# Fitting a minibinder to the strand edge of a TPM domain

A tryptophan, the largest of the amino acids, sits on a helix beside an exposed β-strand in our target, a TPM domain-containing protein from Bacteroidota. An 83-residue minibinder lays its second strand along that edge, with its first strand and first helix reaching the surfaces on either side.

The target sequence: MANSLAQDRFPCINALRVESSIASAEKQTSGELRVHIDMNCRGDVMDRVAGLFTALSMHKTEARNGVLIYLAIKDRKFAVIGDGGINEKVQDEFWQSTYDAALPHFKSEDFSTGLCSAIETCGKALSEHFPYCEDDVNELDNGISWGL

The starting binder: MKKILRILVKARVNDDDLLVKFFWIESDDESEDLEAILEKEKEAVKKLLKKLLDSDYDSFSALIEVEDIDTGEKKTGSLKYER

Every structure and binding effect here is computed rather than measured. Each step makes one or more replacements in the baseline, the best design so far. "Position" always refers to the binder.

## The pairing strand and its flanks

We begin with K to I at position 21, where the second-strand lysine rests against target I81. How is this expected to compare with the starting design? Binding likely improves, and I21 enters the baseline. Isoleucine keeps the I81 contact, while hydrogen bonds appear from binder D17 to target N87 and between the backbones of binder V20 and target G82. A branched, nonpolar side chain probably suits both the strand and its greasy neighbor.

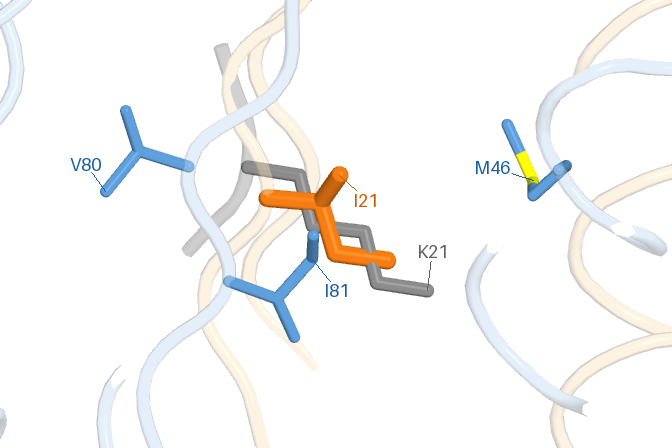
K to I at position 21, with the old side chain in gray, the new one in orange, and target M46, V80 and I81 in blue. In every panel, a dashed line is a polar contact in that particular model; some don't hold up in repeat predictions, and the text doesn't count them.

On the first strand, binder R6 touches target Q96 and Y99 and forms a salt bridge with D100, while binder K10 pairs with target D92. What do R to H at position 6 and K to E at position 10 do? They weaken predicted binding and are dropped. No reliable bound structure emerges, though putting a negative charge near D92 is a plausible liability.

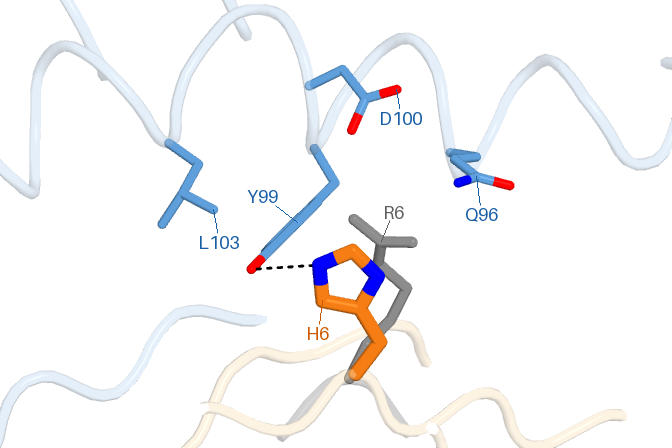
R to H at position 6, with target Q96, Y99, D100 and L103.

Binder F23 lies against target V45, M46 and A79, and K51 on the binder's helix grazes target D47. Are F to S at position 23 and K to R at position 51 worth keeping? Not especially: predicted binding barely changes, so the baseline stays. Serine retains only A79, and arginine meets target A50. Target M46 gains binder I7 and V9 but loses binder V45 and L48, a trade that may even out.

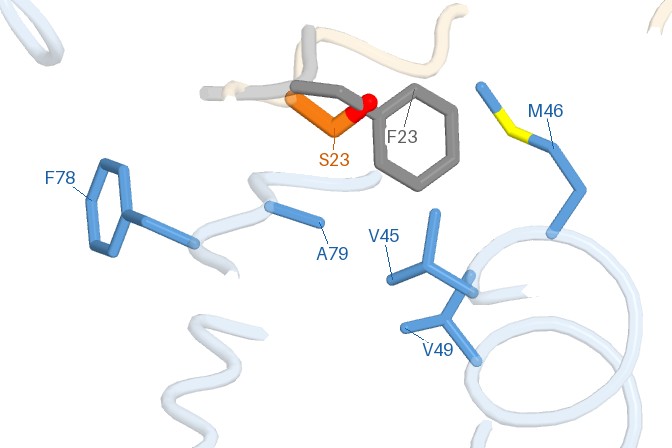
F to S at position 23, with target V45, M46 and A79.

The next step combines R to S at position 6, removing the partner of target Q96, Y99 and D100, with V to Y at position 45, where the helix touches target M46. How should the pair fare? Binding is likely impaired, and neither is kept. Without a trustworthy model of the complex, the lost salt bridge and crowding by tyrosine are only suspects.

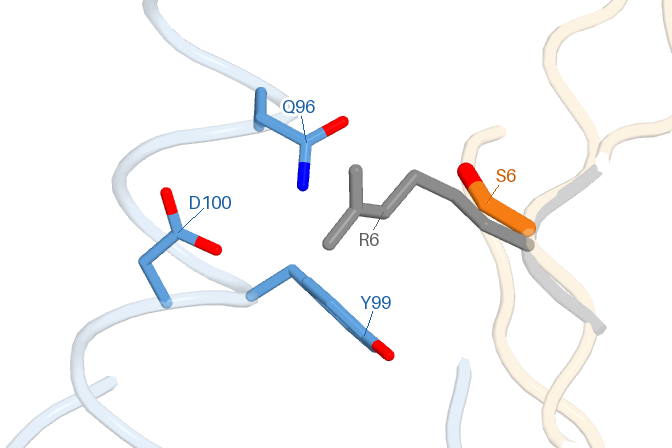
R to S at position 6, with target Q96, Y99 and D100.

Binder F23 still covers target V45, M46 and A79, and binder K51 still hardly reaches target D47. What happens with F to A at position 23 and K to R at position 51? Predicted binding strengthens greatly, and both join the baseline. Alanine touches A79, arginine forms a salt bridge with D47, and binder I7 and V9 close onto M46. Only position 23 separates this design from the serine version, so alanine is favored over serine, perhaps because a hydroxyl is costly to bury in a nonpolar patch. Arginine's own share is unknown.

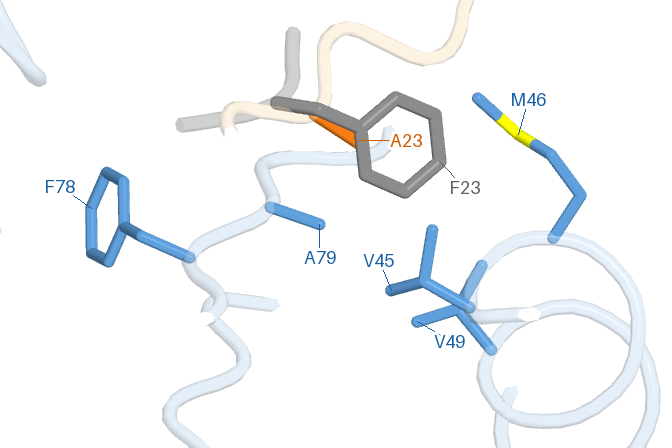
F to A at position 23, with target V45, M46 and A79.

## Polar contacts around the rim

Binder R6 now hydrogen-bonds to target Q96, and binder A44 sits against target D44. Would R to K at position 6 and A to G at position 44 be worth adopting? No, predicted binding declines. Lysine preserves the hydrogen bond, but glycine only skims target D44, M46 and D47. Glycine may also loosen the helix, although either replacement could be responsible.

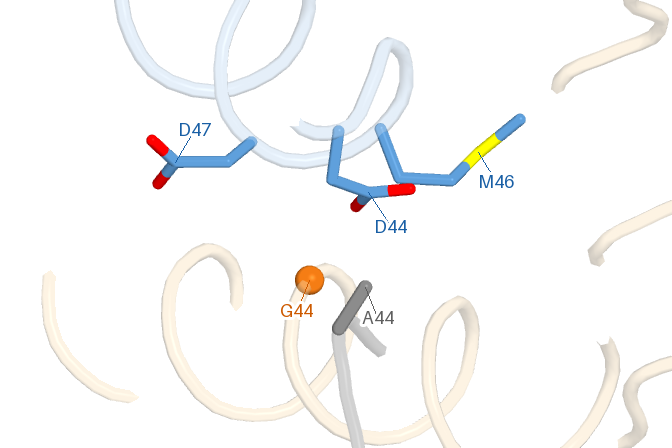
A to G at position 44, with target D44, M46 and D47.

What should we expect from Y in place of K at position 10, the salt-bridge partner of target D92? Binding is likely much poorer, so lysine stays. Tyrosine merely brushes target N87 and D92, and binder F22 loses its D92 contact too. This lone replacement suggests that the positive charge matters here.

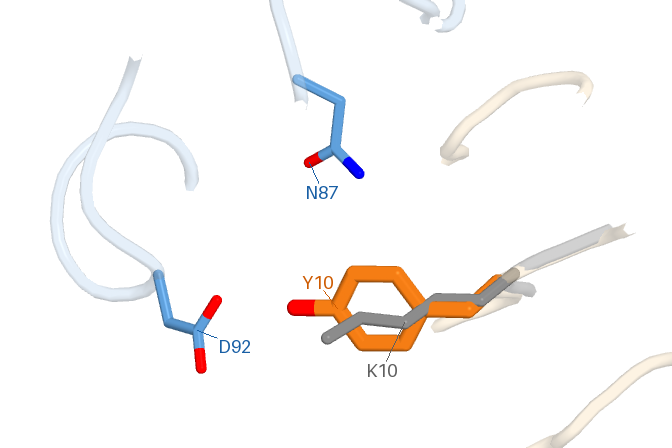
K to Y at position 10, with target N87 and D92.

Now K to Y at position 10 removes that same salt-bridging lysine alongside L to A at position 18, whose backbone hydrogen-bonds to target R64. What does the combination do? It weakens modelled binding and is set aside. Alanine keeps the backbone bond, tyrosine hydrogen-bonds to target D92, and binder E26 gains a backbone bond and a salt bridge with target R76. These apparently fall short of replacing the lysine's charge pair.

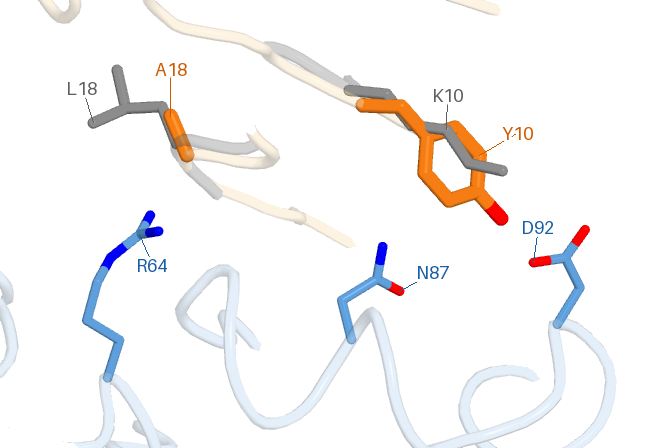
L to A at position 18 and K to Y at position 10, with target R64, N87 and D92.

## Along the paired strands

Binder I4 lies at the fringe of target Y99. Binder F22 pairs its backbone with target V80 and leans on D92 and W95. Is there anything to gain from I to V at position 4 and F to L at position 22? Not really: computed binding is about the same, and the baseline stands. Leucine keeps the backbone bond and the W95 contact, so an aromatic ring seems optional here.

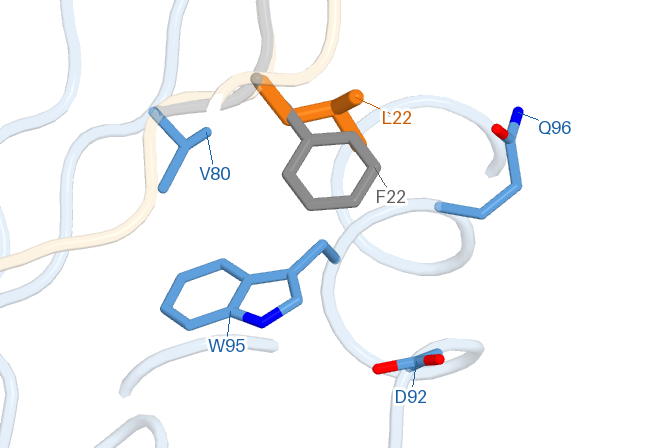
F to L at position 22, with target V80, D92, W95 and Q96.

Binder L19 sits loosely near target F53 and G82, while binder V20 pairs its backbone with G82 and touches target N87. How do L to N at position 19 and V to I at position 20 compare with the baseline? Binding is likely far worse, and both are discarded. Asparagine makes a backbone hydrogen bond to N87, but isoleucine loses the G82 pairing. Disturbing the joined strands may outweigh the packing gained elsewhere.

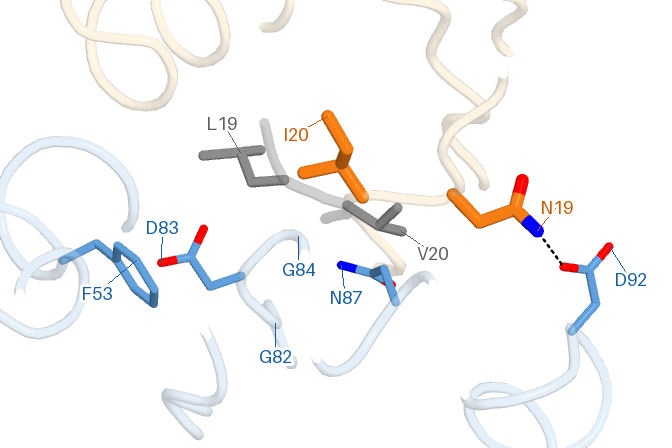
V to I at position 20 and L to N at position 19, with target F53, G82 and N87.

Binder E26 rests on target R76, and binder A44 on target D44. What is the effect of E to L at position 26 with A to L at position 44? Predicted binding falls sharply, so neither stays. Binder L26 scarcely reaches R76, while L44 still touches D44. Both put greasy side chains beside charged groups, probably a poor match, and binder F22 and W24 lose contact with target D92 and Q96, respectively.

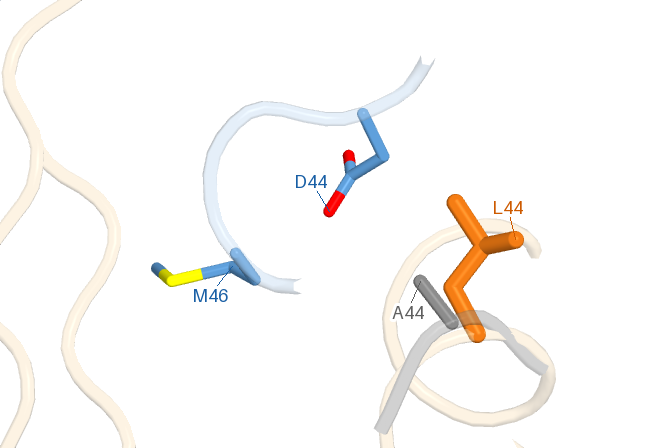
A to L at position 44, with target D44 and M46.

Would A to W at position 23 and A to K at position 44 pay off, given that these alanines touch target A79 and D44, respectively? No, binding is predicted to decline steeply. Tryptophan reaches target V45, M46 and A79, and lysine adds a salt bridge with D44. Yet binder I7, V9 and I21 all lose M46. The large ring may make its own contacts by displacing those of its neighbors.

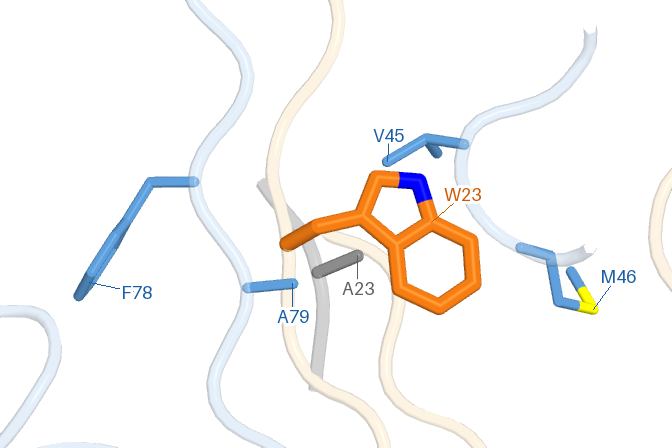
A to W at position 23, with target V45, M46, F78 and A79.

Binder L18 bonds through its backbone to target R64, and binder I21 nestles among target M46, V49 and I81. Where do L to K at position 18 and I to A at position 21 leave binding? Likely below the baseline, which is retained. The lysine's backbone pairs with target G84, while alanine keeps M46 and I81 but loses V49. An underfilled hydrophobic patch is a reasonable explanation.

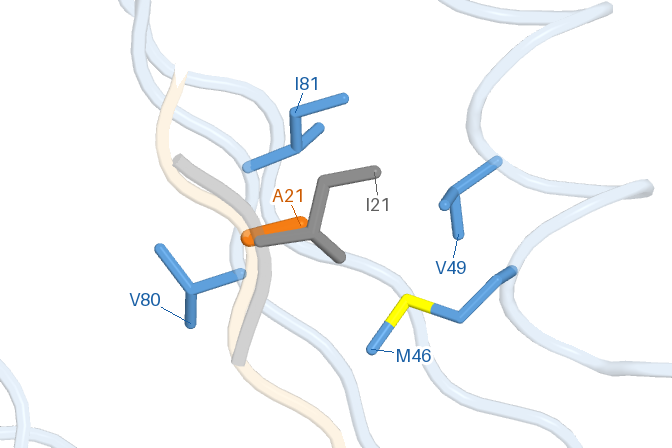
I to A at position 21, with target M46, V49, V80 and I81.

## The binder's helix and the target's aromatic patch

Binder L49, on the helix, has no lasting contact with the target. What does L to A at position 49 do? It weakens predicted binding, so leucine remains. Alanine makes no lasting contact either, and binder E26 even gains a salt bridge with target R76. The contacts do not explain the loss; leucine may support the binder's own fold.

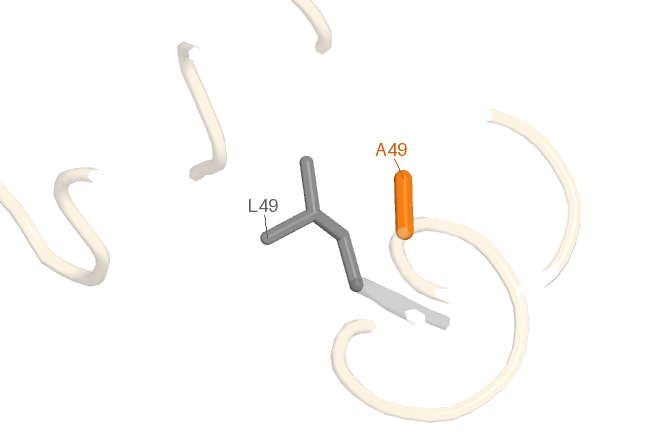
L to A at position 49, with no target residue close enough to draw.

Binder W24 pairs its backbone with target F78 and touches F78, Q96 and Y99, while binder L53 has no regular target partner. Do W to V at position 24 and L to F at position 53 earn a place? Yes, predicted binding improves, and both enter the baseline. Valine keeps the pairing and the F78 and Y99 contacts, and the new phenylalanine stays off the interface. Binder L8 now meets target D92 and W95, and binder K10 hydrogen-bonds to target N87. Valine's preference for strands could help, as could altered packing within the binder, but this step cannot separate them.

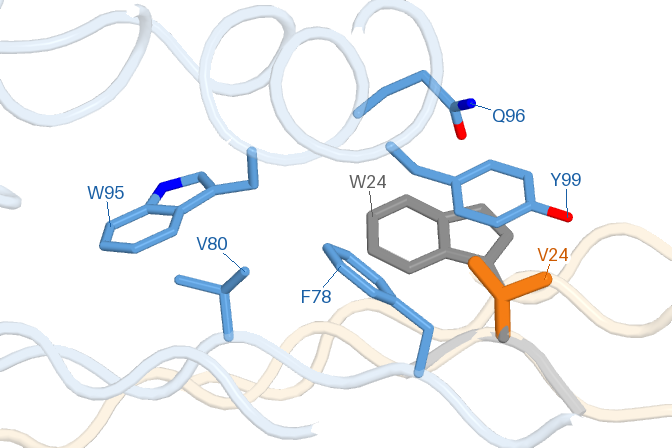
W to V at position 24, with target F78, W95, Q96 and Y99.

## Beside the tryptophan's helix

In this baseline, binder R6 only grazes target Q96 and Y99, and binder A11 makes no consistent target contact. What is the outlook for R to K at position 6 with A to I at position 11? Binding is likely impaired, and the pair is dropped. Lysine touches and hydrogen-bonds to Q96, while isoleucine finds no partner. The cost may lie elsewhere: binder D17 trades its salt bridge with target R64 for other contacts, and binder L18 loses its packing against target G84 and N87.

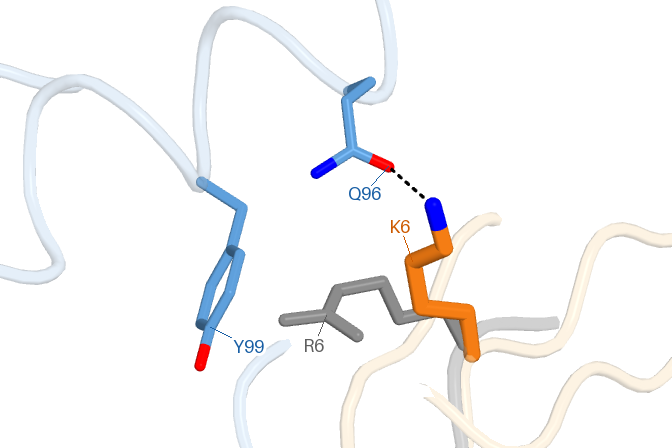
R to K at position 6, with target Q96 and Y99.

Binder V20 pairs with the backbone of target G82 and touches N87 and W95. What does V to T at position 20 do alongside R to K at position 6, on the edge of target Q96 and Y99? Modelled binding weakens, leaving the baseline unchanged. Threonine keeps G82 and W95 and hydrogen-bonds to N87, and lysine again bonds to Q96. However, binder K10 loses its N87 hydrogen bond, and binder L8 leaves target D92 and W95. The new polar contacts may not repay those losses.

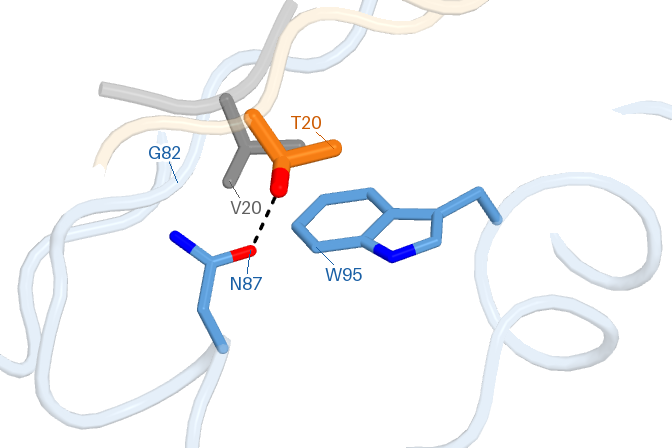
V to T at position 20, with target G82, N87 and W95.

Binder A11 remains off the interface, while binder L18 pairs its backbone with target G84 and lies against G84 and N87. Are A to I at position 11 and L to A at position 18 worth taking? Not especially: expected binding holds steady, and they are not adopted. Isoleucine again finds no partner, and alanine keeps only the backbone bond, suggesting that position 18 works mainly through its main chain.

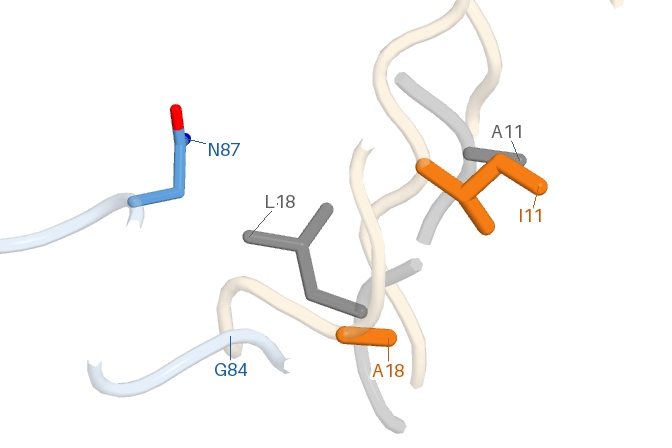
L to A at position 18 and A to I at position 11, with target G84 and N87.

## What this target wants from a binder

The best design carries K to I at position 21, F to A at 23, W to V at 24, K to R at 51 and L to F at 53. It is predicted to bind far better than the start, with a confidently modelled interface.

Its sequence: MKKILRILVKARVNDDDLLVIFAVIESDDESEDLEAILEKEKEAVKKLLKRLFDSDYDSFSALIEVEDIDTGEKKTGSLKYER

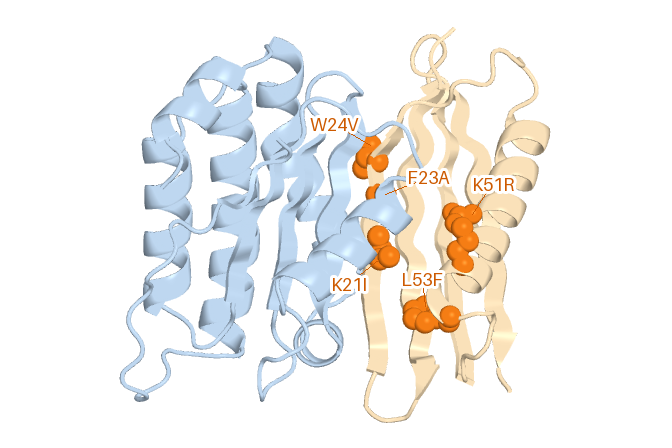
The whole final complex, with the target in pale blue, the binder in pale orange and the side chains that differ from the start as orange spheres.

The predictions favor a binder that extends the target's sheet, with positions 18, 20, 22 and 24 pairing their backbones with target G84, G82, V80 and F78. Toward target W95 and Y99, moderate nonpolar side chains suffice: valine at 20 and 24, and phenylalanine or leucine at 22. On the other face, they favor isoleucine at 21 and alanine at 23, which share target M46 with binder I7 and L48.

At the rim, the favored design matches charges, with lysine at 10 against target D92, aspartate at 17 against R64, and arginine at 51 against D44 and D47.

The clearest predicted losses to avoid are replacing the lysine at 10 with tyrosine and trimming the leucine at 49, even though it sits off the interface. Paired replacements give less certain warnings against tryptophan at 23, alanine at 21, leucine at 26, and changes to binder R6, L19, V20 or A44. Throughout, the predictions suggest weighing each new contact against the ones it displaces.